# A nanobody against a DUF4258 domain-containing protein

The target is a DUF4258 domain-containing protein from a Nitrospiraceae bacterium.

Target sequence: MKERGVTEEEAEGAIETPDYSEPSIKGRINAFKFIKSRHLRVTYKDEAGRILVITVTIRKKPFKEH

Starting nanobody, numbered sequentially along the chain: QVQLQESGGGLVQAGGSLRLSCAASGSSLSYYNVGWYRQAPGKLRELVAAIHRNGYTNYADSVKGRFTISRDNAKNTVYLQMNSLKAEDTAVYYCNAWSYRGGRLSNYWGQGTQVTVSS

Predicted starting complex, target first:
Amino acid sequence: MKERGVTEEEAEGAIETPDYSEPSIKGRINAFKFIKSRHLRVTYKDEAGRILVITVTIRKKPFKEH
Amino acid sequence: QVQLQESGGGLVQAGGSLRLSCAASGSSLSYYNVGWYRQAPGKLRELVAAIHRNGYTNYADSVKGRFTISRDNAKNTVYLQMNSLKAEDTAVYYCNAWSYRGGRLSNYWGQGTQVTVSS
Repeated sequence: MKERGVTEEEAEGAIETPDYSEPSIKGRINAFKFIKSRHLRVTYKDEAGRILVITVTIRKKPFKEH
Repeated sequence: QVQLQESGGGLVQAGGSLRLSCAASGSSLSYYNVGWYRQAPGKLRELVAAIHRNGYTNYADSVKGRFTISRDNAKNTVYLQMNSLKAEDTAVYYCNAWSYRGGRLSNYWGQGTQVTVSS
């Protein structure tokens, strides 16, 4: 589902101060943050200190159990 | 501006331990996320471990359970404790202090410290 209303500041917050993160495919990182009763996932790539945002997803259900 | 200086690298036998230090001057590291990266000959530089401003840490799968990143605010220093070292850990290790705000990445790199693991 494509979520609208995720601000640049909220996406940056997930990258900067995530609740948790994990490696993804192709050297990408999934950063997760709970905000305003919603779960935010920012997928980005860290190319030797260069941050490239790939996707942003927000929804009411958690992305992971635990 | 912040300046970073790595230390603690060297030659160590497989199974051994090293502790890398990333000492900062010019600004407090408490304002930045800090990451350790490594680059082996013929390979791309890769993230090894990071400690975020909020204290969250994450690790590359290849080092989980063996490496520990930590921060000492009183010494303005971030450490990488490296245990159970393997030959594949041989690389130049770089410290990076970074923040991503307002669509801009600010980051600062140290010059690197060589870690060599022999069998």

All structures and binding outcomes here are computed predictions, and none comes from an experiment.

## Step 1: R53Y and Y56F

The starting nanobody, the first parent sequence, cannot be placed reliably on the target, so its residues have no known partners. In its CDR2, R53Y trades a positive charge for an aromatic ring and Y56F removes a hydroxyl. The variant ranks lower and also lacks a dependable placement.

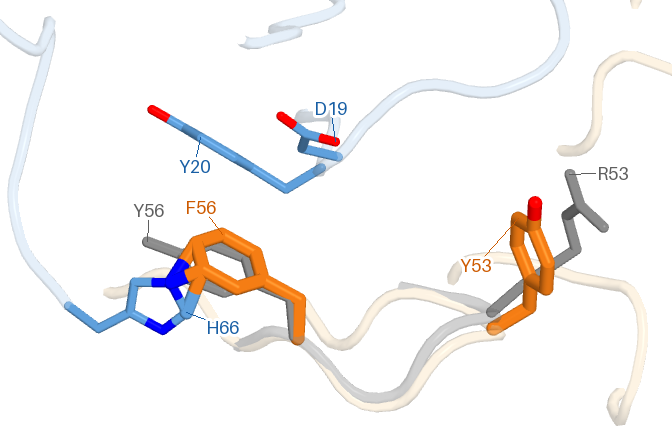
R53Y and Y56F in an overlay near target Asp19, Tyr20 and His66, with old side chains gray, new ones orange and target residues blue. These views use one predicted model apiece and draw its polar contacts as dashes; the text goes by what most predictions agree on, which may be fewer bonds.

## Step 2: H52S and G102R

H52S shortens a CDR2 side chain, while G102R puts a long, charged one on a flexible CDR3 glycine. Predicted affinity is lower. With neither design docked convincingly, no contact explains the drop.

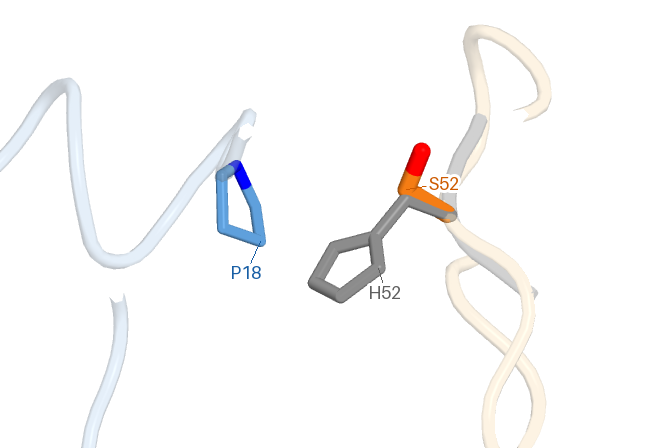
H52S in an overlay near target Pro18.

## Step 3: H52F and N54D

H52F makes a polar ring hydrophobic, and N54D adds a negative charge nearby in CDR2. The calculation disfavors the pair, and the binding geometry stays unresolved.

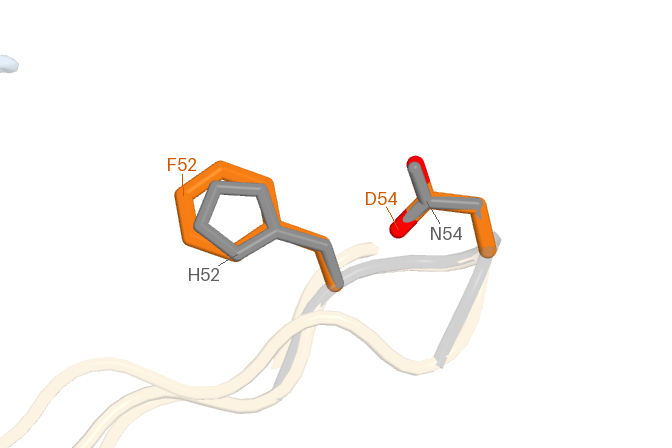
H52F and N54D in an overlay, with no target residue close enough to draw.

## Step 4: N33T and G103N

N33T introduces a branched side chain in CDR1, and G103N replaces a CDR3 glycine with a less flexible residue. This variant ranks below the parent sequence, with no trustworthy contacts to show why.

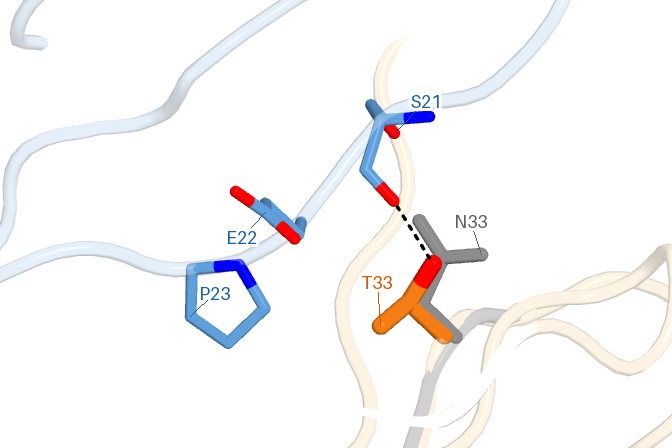
N33T in an overlay near target Ser21, Glu22 and Pro23.

## Step 5: H52M and R53K

H52M exchanges a ring for a flexible hydrophobic chain, while R53K keeps the charge but gives up the guanidinium group. The modelled interaction gets weaker, and its geometry remains uncertain.

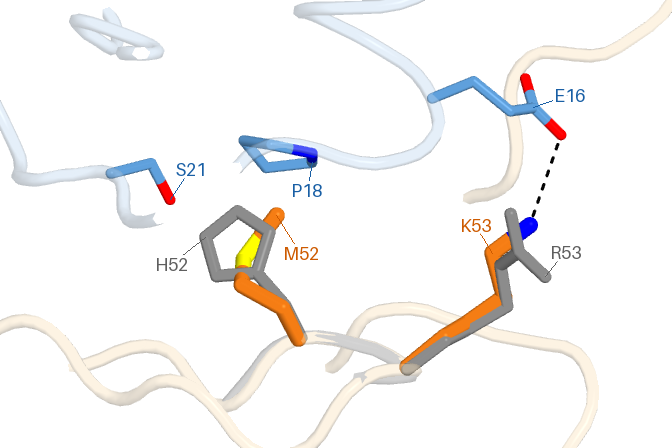
H52M and R53K in an overlay near target Glu16, Pro18 and Ser21.

## Step 6: H52Y and S99N

H52Y enlarges the CDR2 ring, and S99N lengthens a polar CDR3 side chain. Together they are predicted to be damaging. Small, flexible and aromatic replacements for His52 have all lost ground, though always beside another mutation.

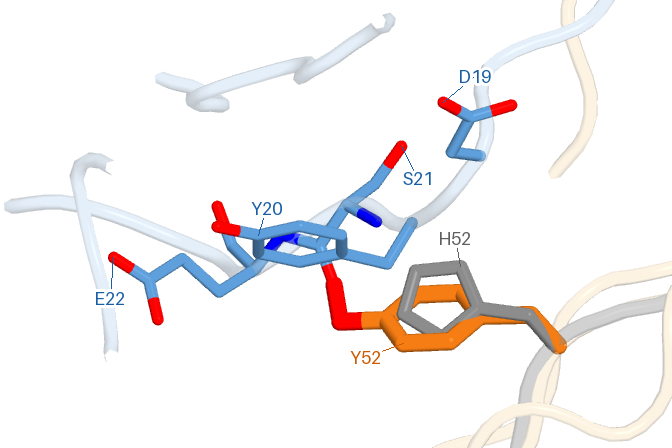
H52Y in an overlay near target Asp19, Tyr20, Ser21 and Glu22.

## Step 7: Y56N and S106D

Y56N substitutes a small amide for the CDR2 tyrosine, and S106D makes CDR3 more acidic. Predicted affinity falls, again without a settled complex to interpret.

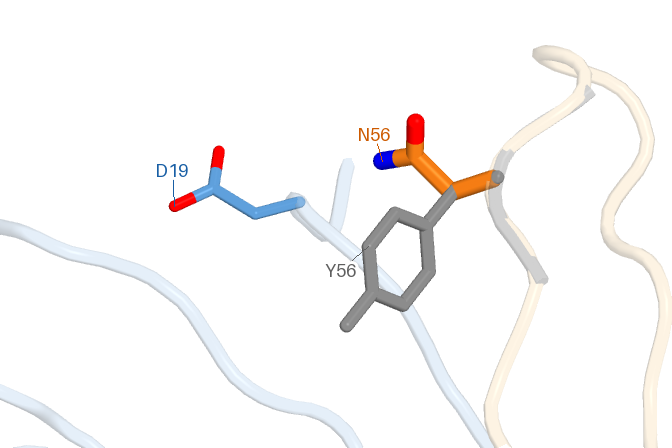
Y56N in an overlay near target Asp19.

## Step 8: V34I and Y56N

Here Y56N accompanies V34I, which adds a methylene group in CDR1. The combination ranks lower, and no clear binding mode emerges.

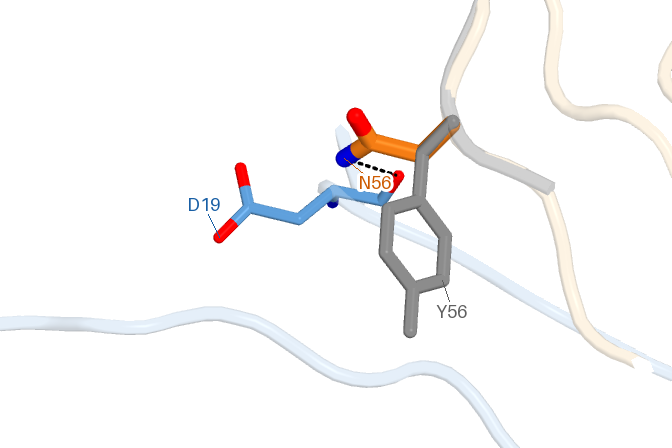
Y56N in an overlay beside the target's Asp19.

## Step 9: Y56P and S99P

Y56P and S99P each constrain a loop backbone and remove its amide hydrogen at that position. The calculation disfavors them, for reasons the uncertain structures cannot reveal. The starting nanobody remains the parent sequence.

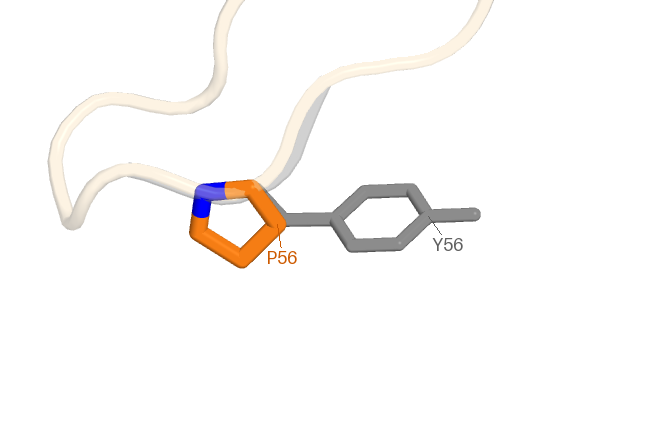
Y56P in an overlay, with no target residue within drawing range.

## Step 10: V34I and N58M

V34I is now paired with N58M, which replaces a CDR2 amide, with no assignable partner, by a longer hydrophobic chain. The variant ranks higher and becomes the parent sequence.

A credible complex appears, with the nanobody's Met58 resting against Ile29 on a target strand. Ile34 makes no consistent contact with the target. A pliable methionine suits an isoleucine surface and may help anchor the nanobody, but an indirect contribution from Ile34 cannot be excluded.

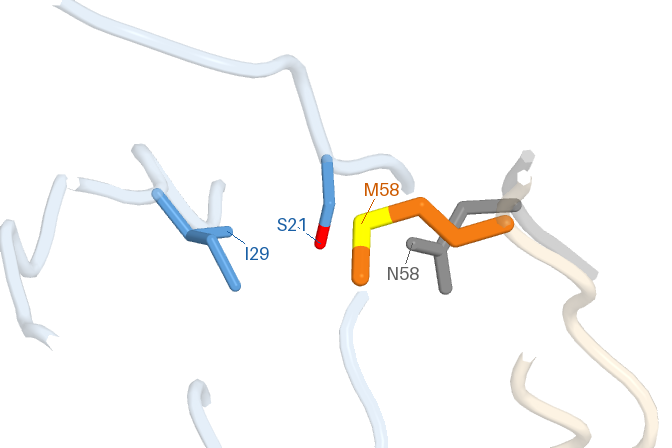
N58M with target Ser21 and Ile29.

## Step 11: G102F and L105S

Both mutations lie in CDR3. G102F alters a glycine whose backbone hydrogen-bonds to target Glu12, and L105S shortens a leucine lying against target Arg50 and Ile51. Predicted affinity is much lower, and the placement becomes unreliable. A bulky ring may disturb the loop shape that presents the backbone to Glu12, or serine may be too short to reach the strand.

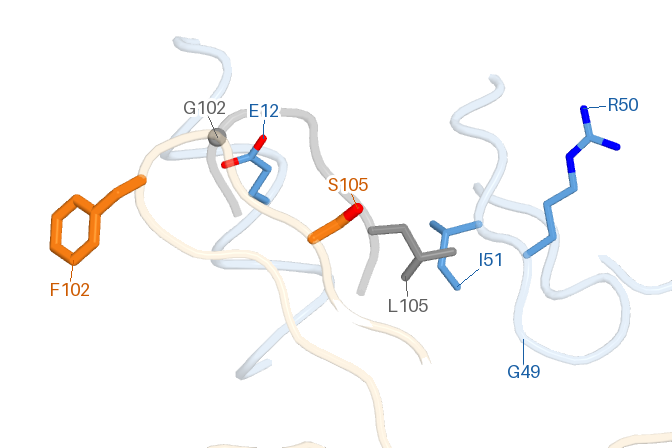
G102F and L105S overlaid near target Glu12, Gly49, Arg50 and Ile51.

## Step 12: R53Y and G102D

R53Y replaces an arginine that forms a salt bridge with target Glu16 and touches Thr17. G102D places a carboxylate at the glycine bonded to target Glu12. The modelled interaction gets far weaker, leaving no defined complex. Removing positive charge and adding negative charge both plausibly work against this acidic helix, and the loop may also need glycine's flexibility.

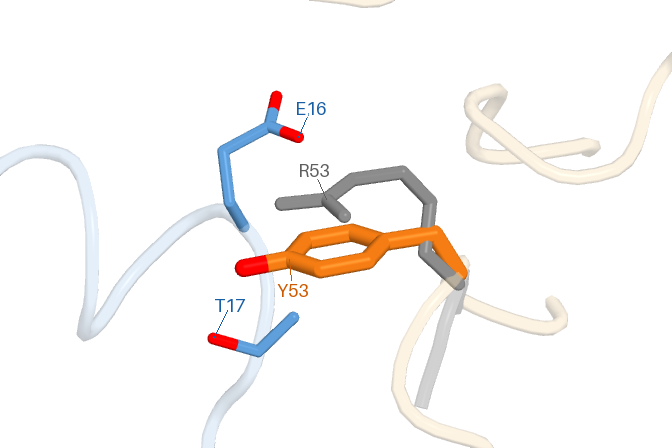
R53Y overlaid near target Glu16 and Thr17.

## Step 13: R101L and L105I

R101L removes the CDR3 arginine that also pairs with target Glu16. L105I shifts the branch point of the side chain contacting target Arg50 and Ile51. The pair is strongly disfavored by the calculation, and the docking turns uncertain. The lost salt bridge is a likely cause, although isoleucine may also fit poorly.

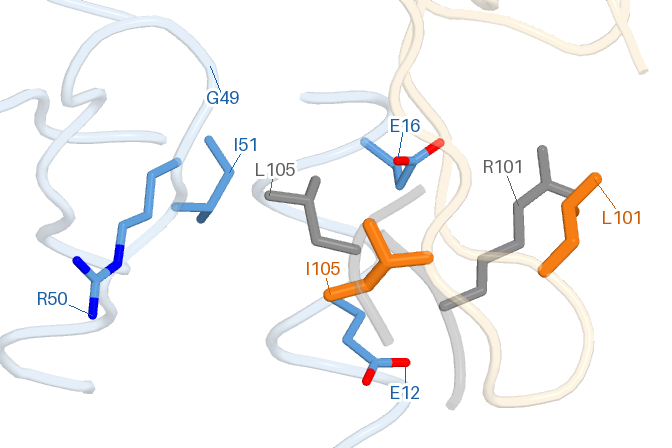
R101L and L105I overlaid near target Glu12, Glu16, Gly49, Arg50 and Ile51.

## Step 14: Y56N and L105N

Y56N replaces a tyrosine that lies across target Pro18, Tyr20 and Ser21 and hydrogen-bonds to the Ser21 backbone. L105N replaces the leucine against target Arg50 and Ile51. Predicted affinity is much higher, and both mutations pass into the new parent sequence.

The nanobody's Asn56 bonds to the backbone of target Asp19. Its Asn105 bonds to the backbones of target Gly49 and Ile51 while still touching Ile51. Elsewhere on the nanobody, Met58 gains contact with target Ser21 and Glu22, and Asn33 with target Glu16, while His52 loses its hydrogen bonds to the backbones of target Ile15 and Glu16.

Asparagine's amide can both donate and accept hydrogen bonds, which probably suits these stretches of accessible backbone. Neither mutation can take the credit alone. Y56N appeared in lower-ranking variants in steps 7 and 8, so any benefit may depend on Met58 or Asn105.

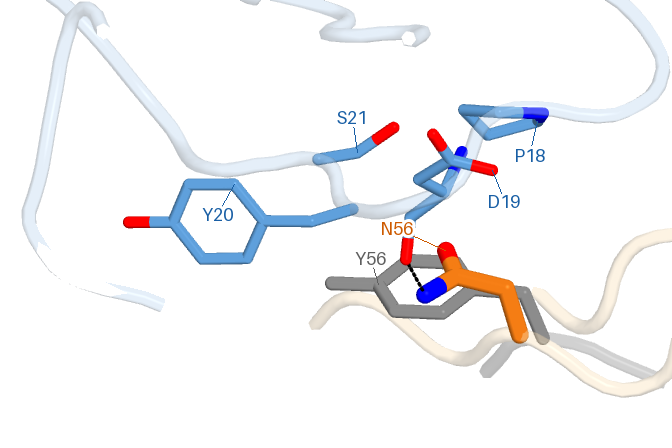
Y56N with target Pro18, Asp19, Tyr20 and Ser21.

## Step 15: N56Y and M58N

These mutations restore the starting CDR2. Asn56 bonds to the target's Asp19 backbone, and Met58 covers target Ser21, Glu22, Pro23 and Ile29. The reversion ranks far lower and has no dependable placement. Ile34 and Asn105 are thus insufficient in the model without this CDR2 pair. Since Tyr56 was compatible with a defined complex in step 10, losing Met58 may be the larger problem.

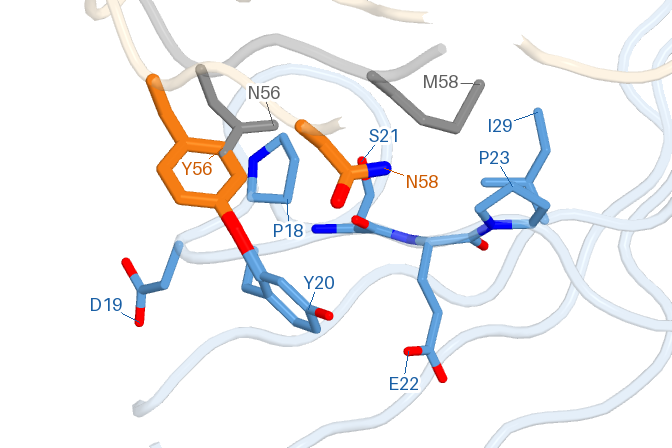
N56Y and M58N with the target stretch from Pro18 to Pro23, and Ile29.

## Step 16: N56A and Y59D

N56A removes the amide at the contact with target Asp19. Y59D makes an acid of a CDR2 tyrosine that only grazes target Pro23. The pair is predicted to be severely damaging, and the complex is no longer well defined. Alanine's side chain cannot hydrogen-bond, but losing Tyr59 could also unsettle the nanobody's own structure.

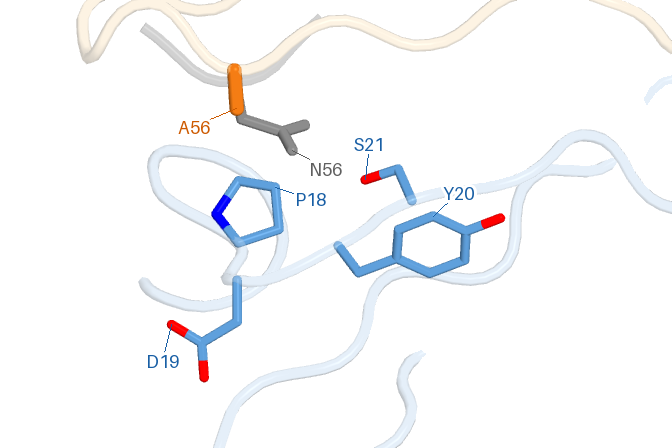
N56A with target Pro18, Asp19, Tyr20 and Ser21.

## Step 17: N56D and R101L

N56D keeps the shape of the residue bonded to the target's Asp19 backbone but makes it negative. R101L removes the arginine that leans on target Glu16 and pairs with its charge. The modelled interaction weakens sharply, with no reliable geometry. Aspartate lacks the amide's donor group and may be repelled by Asp19, while leucine cannot form the salt bridge. Either could account for the loss.

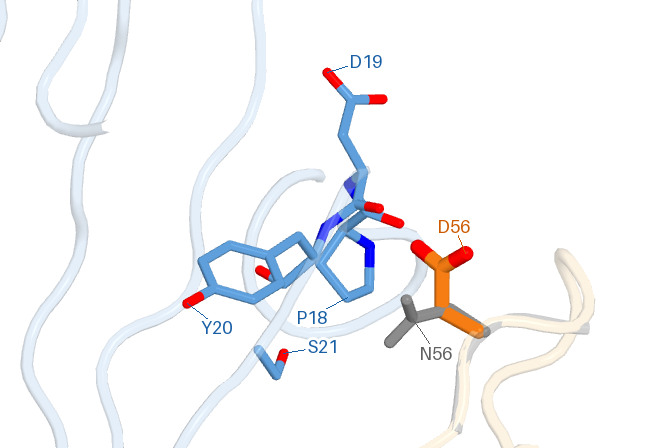
N56D overlaid near target Pro18, Asp19, Tyr20 and Ser21.

## The resulting design: V34I, Y56N, N58M and L105N

The best design is the parent sequence from step 14. It ranks far above the start, and its interface is predicted with moderate confidence.

Final sequence: QVQLQESGGGLVQAGGSLRLSCAASGSSLSYYNIGWYRQAPGKLRELVAAIHRNGNTMYADSVKGRFTISRDNAKNTVYLQMNSLKAEDTAVYYCNAWSYRGGRNSNYWGQGTQVTVSS

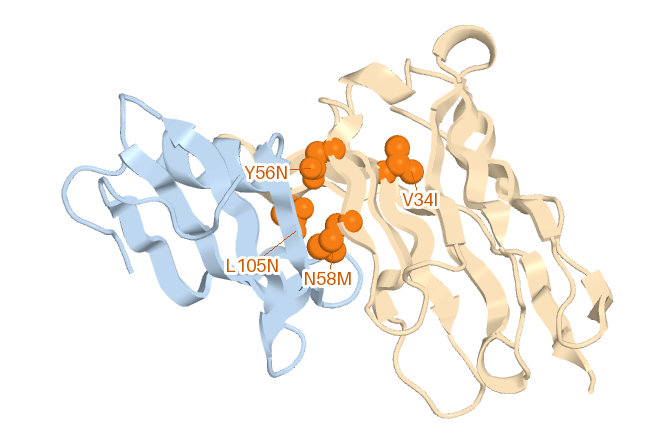
The whole final complex, with the target pale blue, the nanobody pale orange and the side chains that differ from the start as orange spheres.

## What this target wants from a binder

At the target's acidic helix, the predictions favor positive charge and a close backbone approach. The nanobody's Arg53 and Arg101 form salt bridges with target Glu16, while the backbones of its Gly102 and Gly103 bond to target Glu12. Its aromatic Trp98 and Tyr100 cover target Ile15 and Ile51, with Tyr100 also reaching Val53, although neither aromatic residue was varied.

Along accessible target backbone, the predictions favor small neutral amides. The nanobody's Asn33 meets target Glu16, Asn54 meets Thr17 and Pro18, Asn56 meets Asp19, Asn105 meets Gly49 and Ile51, and Asn107 meets Gly49. A flexible hydrophobic side chain at nanobody position 58 suits the patch around target Pro23 and Ile29. Framework residues Tyr37, Arg45 and Trp109 close around target Ala48, with Tyr37 also bonding to Asp46.

The calculations argue against removing Arg53 or Arg101, replacing His52 or the CDR3 glycines, and adding acids near the target's carboxylates. Every mutation was made as part of a pair, so these preferences are better supported for combinations than for any single residue.